Q: The target is a Tim44-like domain-containing protein from Sordariomycetes.

Target sequence: MSRISPLFRQRLILAAKVTAGVSITGAASFHLVTRKCYFEPFGPENGRSLYEHPLLKQINPWNKPGSADSCVREVPFDKLDKVLLEDAKNGGTKLVERFIAGMWGGFGYGIQRRIMTFFKNEANKNDLWKKKDLLASTYEPGTYFTNHFIVLSKTTTCITMRGCFDPHQSSPSPMEVDNLVEVRAELDEVRQVAVLKLQVITFDGRKEASEKEDPFGGVGGWLHRRYSTLLVESGARNCLK

Starting binder: DESKIEKVLIAAFKFYFAFFELLKAVKKYLKNEKNGKATDEDEEEIEKALDKFMKAYEELVEAVKEL

Backbone model:
């Protein structure tokens, strides 16, 4: 009969206590960092640009229900980079470009960006992979990054993407975990704030998809929404003075 | 700054990865002990995972201090 020594047992108990303390402290810190982000109601009635997107019929042909969220961060004009504010007032693209660049090239995407490098290959070698390239990109239609996203369209205030693994398809086809994503940066002149949004619909595009619906409405959905707040905060900070 | 936040997030990820590897080693030992098949190699695996966990914790603390 093998017995763990008292000292060894104490080390295991310490590991459990340390992990609990880190988890509590980390959750509080995460909440503080992301406290300015909030979610607004989002669905077919107010997300028409995504729900009526032409690609959706190709990649969700069975119109399977999914999840949807819209994560919002507002930045007062007096805290916004003056160059970005003036450009946006004049119908330019610099604000939305800076917001999306901070989202994917900032601290929020750092872990996922590094994980995706394990899937780098000849077909996706020209994706935007490095922090520097993600920060410098203007995210023009046809831009691929980290073997996870393809930019579909861009206006002065909105950049639309498909998110899936792997977006390098000769013809867009249904996938079990698929996303249409819009990044928005719009000015509210009355309230004097920039309204920065990450809007996502997530769905299973295959008819004989998993035996169980993957509920982004459960723990997975809660985690996805927490991740969205981190991404949006990362993007918003790239737009500040 | 933002790069220091990223370093803390990465260190936290590595910390939890090390913790789950520790849990996996402990679970394996307990399963084998229940069946009378626990080995010295199973105990050594826990010890190695515990050492890696403590190192990952120290690195997380250091990253937080630079914040």

A: All structures and binding changes here come from computational predictions for each variant, not from measurements.

Q: Does F53W, in the binder's second helix, favour binding or disfavour it?

A: Neither, the prediction suggests. F53 rests against the target's A15. Tryptophan keeps that contact, reaches target V18 and hydrogen-bonds to target T19. Elsewhere, contacts are both made and lost, with binder F15, Y16 and L60 giving some up, which may cancel the benefit. The starting design remains the reference.

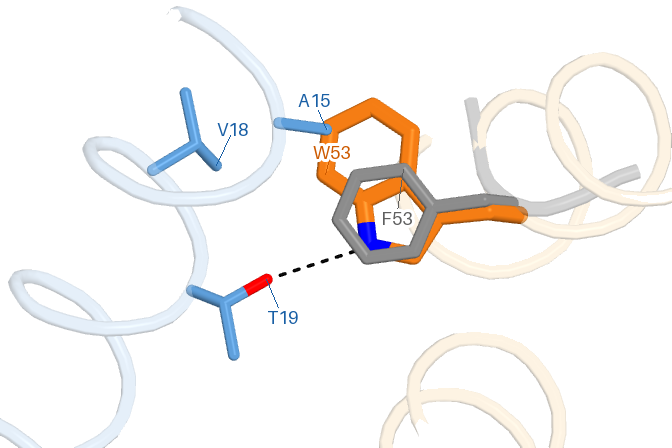
F53W beside target A15, V18 and T19, with the old side chain in gray, the new one in orange and target residues in blue. These views use one predicted model apiece and draw its polar contacts as dashes; some don't hold up in repeat predictions, and the text doesn't count them.

Q: Does I10V, in the first helix, confer improved recognition of the target?

A: No; predicted recognition is about the same. Isoleucine and valine both lie against the target's R114, so the extra carbon seems dispensable. I10 stays.

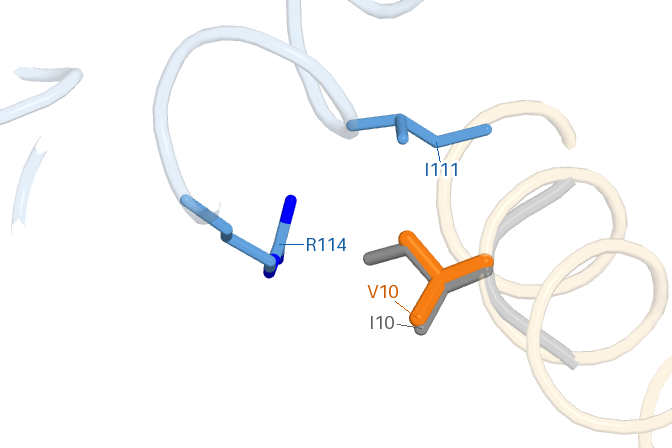
I10V with target I111 and R114.

Q: Could E6S give the binder a tighter hold?

A: No, a far looser hold is predicted. E6, in the first helix, sits against target F107 and forms salt bridges with target R113, R114 and K131. With serine, the binder cannot be placed reliably, so its new contacts are unknown. A short, neutral side chain presumably cannot satisfy that positive cluster.

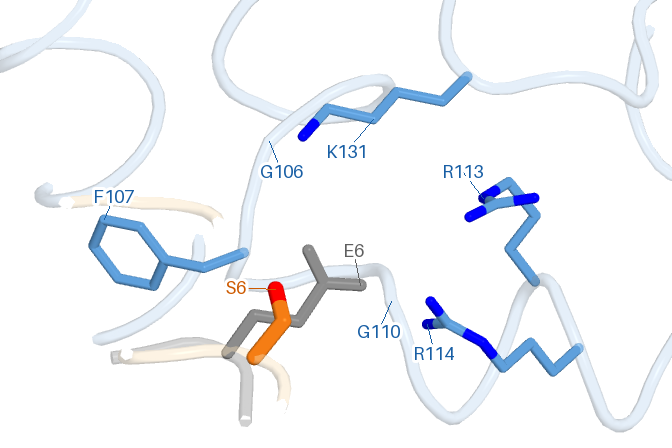
E6S with target F107, R113, R114 and K131.

Q: Does Y57M improve binding?

A: No, it makes predicted binding worse. Y57, in the second helix, covers the target's V18 and V22, whereas methionine reaches only V18. A broad ring probably spans these neighbouring helical turns better than a flexible chain, and new contacts from binder Y16 and F19 do not compensate.

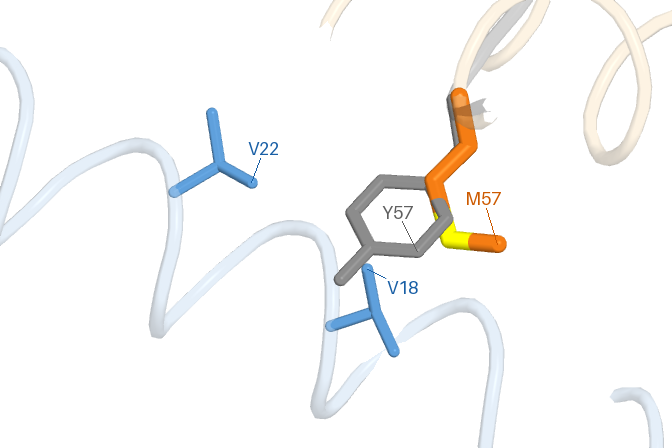
Y57M with target V18 and V22.

Q: Does E6D favour binding or disfavour it?

A: It strongly disfavours it in the model. Aspartate keeps the charge and the salt bridge to target R114, but loses target R113, K131 and F107. Taken with the serine variant, this suggests that the position needs glutamate's reach as well as its charge.

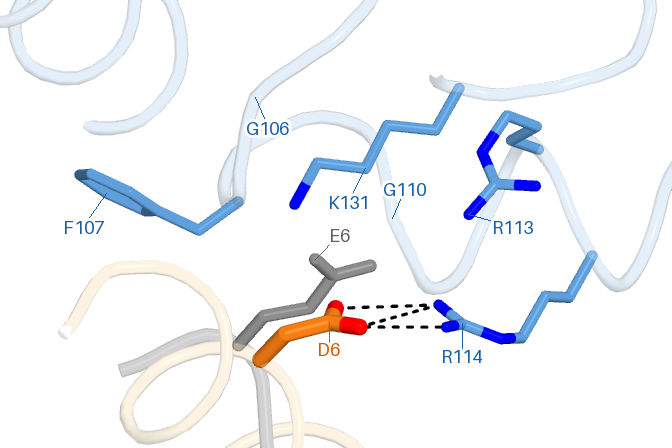
E6D with target F107, R113, R114 and K131.

Q: Does E2F confer improved recognition?

A: No, predicted recognition worsens. E2, near the start of the first helix, lies against target F107. Phenylalanine keeps that contact and adds target G106, and the binder gains contacts elsewhere too, so they do not explain the decline. Losing a negative charge near the target's positive cluster is one possibility.

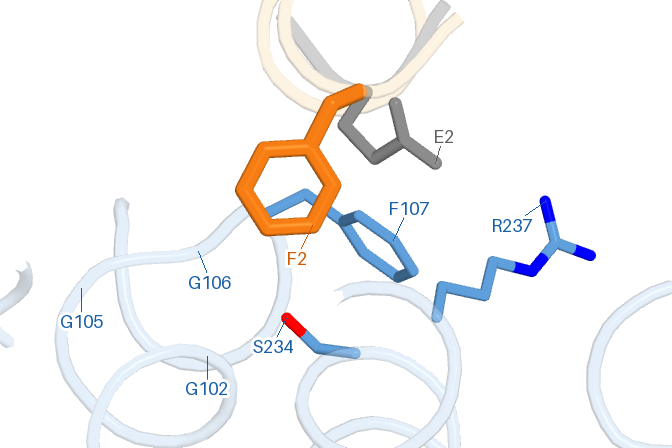
E2F with target G106, F107 and R237.

Q: Could F53Y tighten the hold?

A: Yes, a tighter hold is predicted. The ring still rests on target A15, and the added hydroxyl allows hydrogen bonds to the A15 backbone and to target T19. Binder L22 and V26 also meet target L12, although the contacts lost with tryptophan are lost here too. Since tryptophan also bonds to T19, tyrosine's advantage may lie in its fit and its backbone bond. This variant becomes the reference.

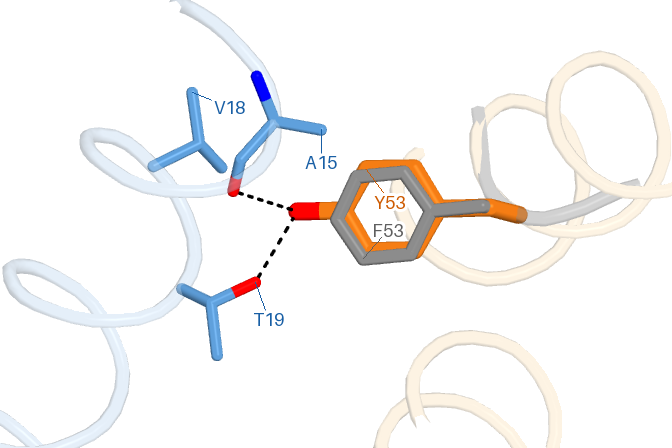
F53Y with target A15, V18 and T19.

Q: Does F19G improve binding?

A: No, predicted binding is far worse. In the reference, F19 in the first helix lies over the target's A16 and T19, while glycine makes no lasting contact. Removing the ring probably leaves a gap over these small residues, and glycine may also destabilise the binder's helix.

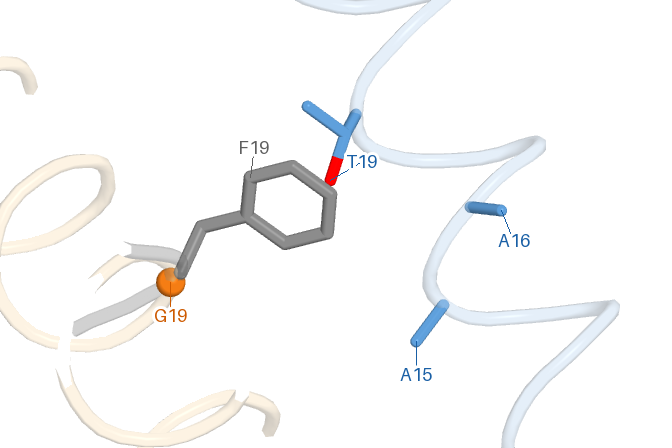
F19G with target A15, A16 and T19.

Q: Does M54F favour binding or disfavour it?

A: The prediction favours it. M54, in the second helix, has no consistent contact with the target, but phenylalanine nestles against target R11, L14 and A15. Its ring appears to cover unused nonpolar surface, which can include arginine's hydrocarbon stem. Binder Y53 also gains a bond to the backbone of target T19, amid a few other gains and losses. The reference now carries F53Y+M54F.

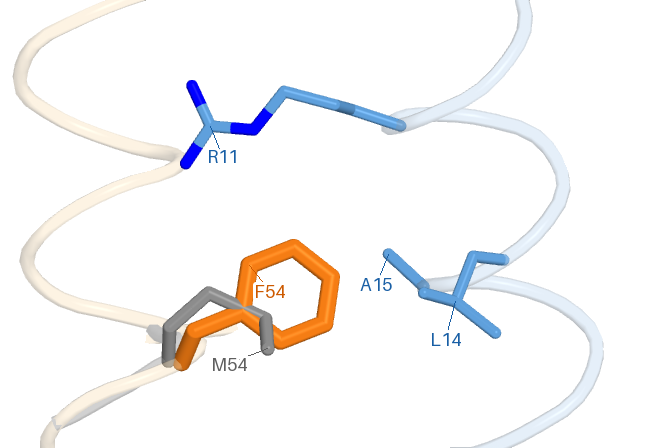
M54F with target R11, L14 and A15.

Q: Does I10V confer improved recognition on this reference?

A: No; again, predicted recognition is essentially unaffected. Valine preserves isoleucine's contact with target R114, so either branched side chain seems adequate. I10 is kept.

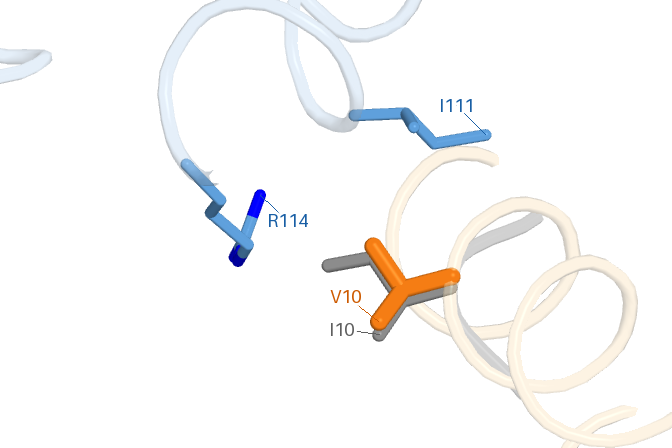
I10V with target I111 and R114.

Q: Could S3D give a tighter hold?

A: No, the modelled hold stays similar. S3, early in the first helix, makes no persistent contact, while aspartate forms a salt bridge with target K131. That lysine already pairs with binder E6, and a second, probably water-exposed pairing may add little. The edit is not carried forward.

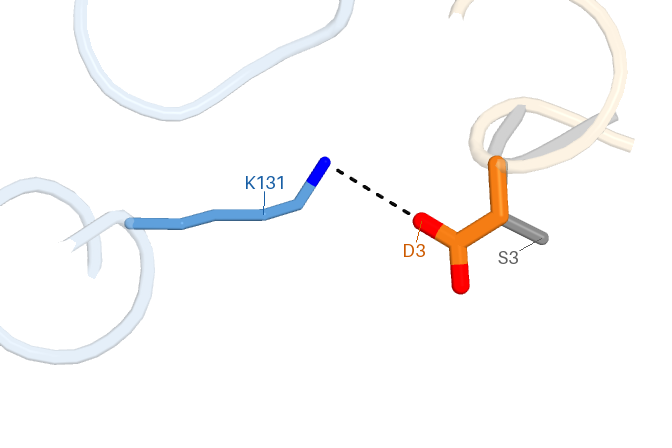
S3D with target K131.

Q: Does Y53N improve binding?

A: No, it makes predicted binding much worse. Tyrosine rests on target A15 and hydrogen-bonds to T19 and to the backbone of both residues; asparagine only grazes them. Though polar, it is probably too short to make those bonds or fill the space. New salt bridges from binder D40 and E43 to target R3 do not rescue it.

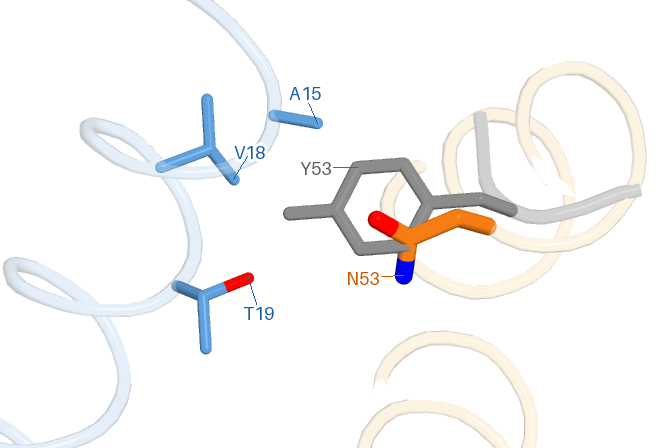
Y53N with target A15, V18 and T19.

Q: Does L30V favour binding or disfavour it?

A: Neither, by the prediction. At this position late in the first helix, neither leucine nor valine stays in touch with the target. A salt bridge appears between binder D40 and target R3, with no evident benefit.

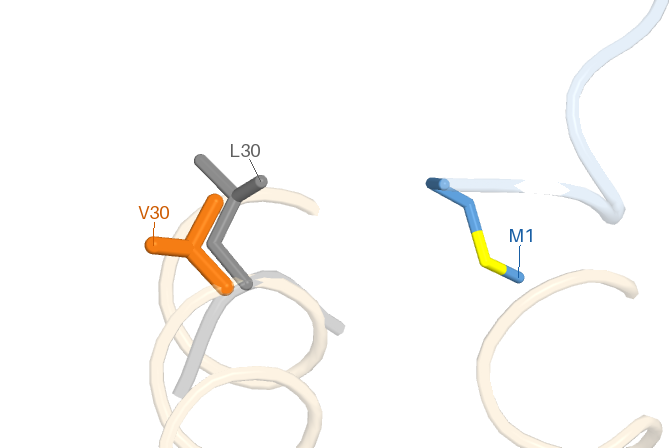
L30V with target M1.

Q: Does L30F confer improved recognition?

A: No; computed recognition hardly changes. Unlike leucine, phenylalanine reaches the target's M1 and I4. These lie in a loop at the start of the target chain, perhaps too mobile to reward the contact. L30 stays.

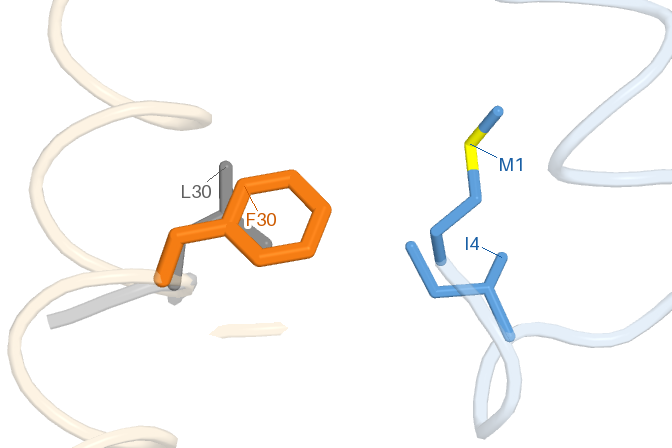
L30F with target M1 and I4.

Q: Could F19Y give a tighter hold?

A: No, the predicted hold is similar. In the current reference, F19 touches target T19; tyrosine keeps that and adds target A16, but shows no hydrogen bond. Given the glycine result, the ring seems to be what counts. The reference is unchanged.

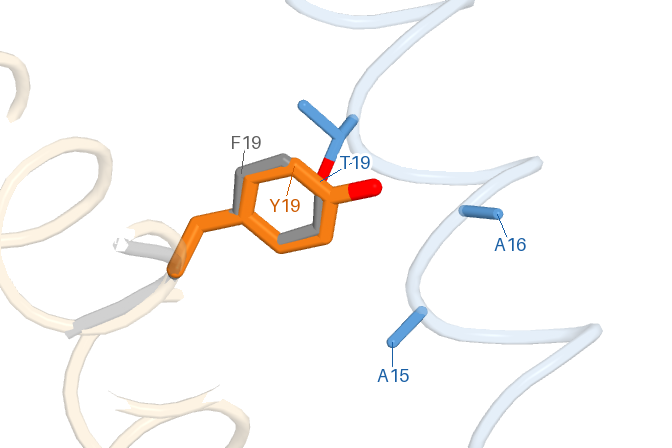
F19Y with target A15, A16 and T19.

Q: Which design comes out best overall?

A: The one carrying F53Y+M54F. Its predicted binding is far better than the starting design's, and its interface is modelled with confidence.

Final binder: DESKIEKVLIAAFKFYFAFFELLKAVKKYLKNEKNGKATDEDEEEIEKALDKYFKAYEELVEAVKEL

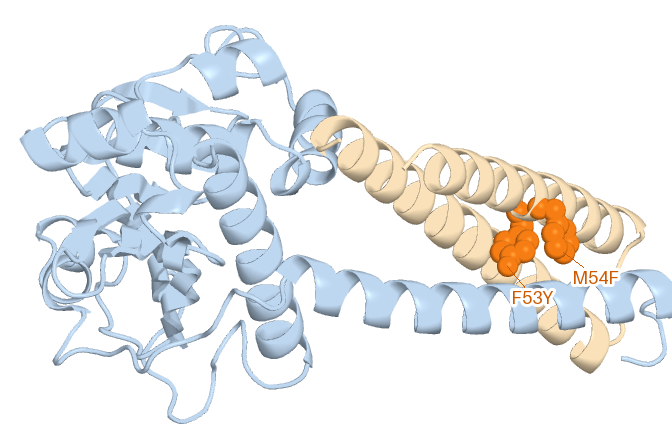
The final complex, with the target in pale blue, the binder in pale orange and the side chains changed from the start as orange spheres.

Q: What does this target want from a binder?

A: The predictions favour a long acidic side chain at binder position 6, where glutamate reaches the target's R113, R114 and K131 while lying against F107.

Along the target helix from R11 to V22, they favour aromatic rings. Binder position 53 does best with tyrosine, which combines packing with hydrogen bonds at target A15 and T19. Position 54 suits phenylalanine against target R11, L14 and A15. Position 57 suits tyrosine across target V18 and V22, and position 19 takes phenylalanine or tyrosine over target T19.

They disfavour shortening binder E6, removing the rings at 19, 53 or 57, and replacing E2 with phenylalanine. Binder positions 3, 10 and 30 tolerate the edits tried, but extra contacts with target K131 or the target's opening loop bring no clear predicted gain.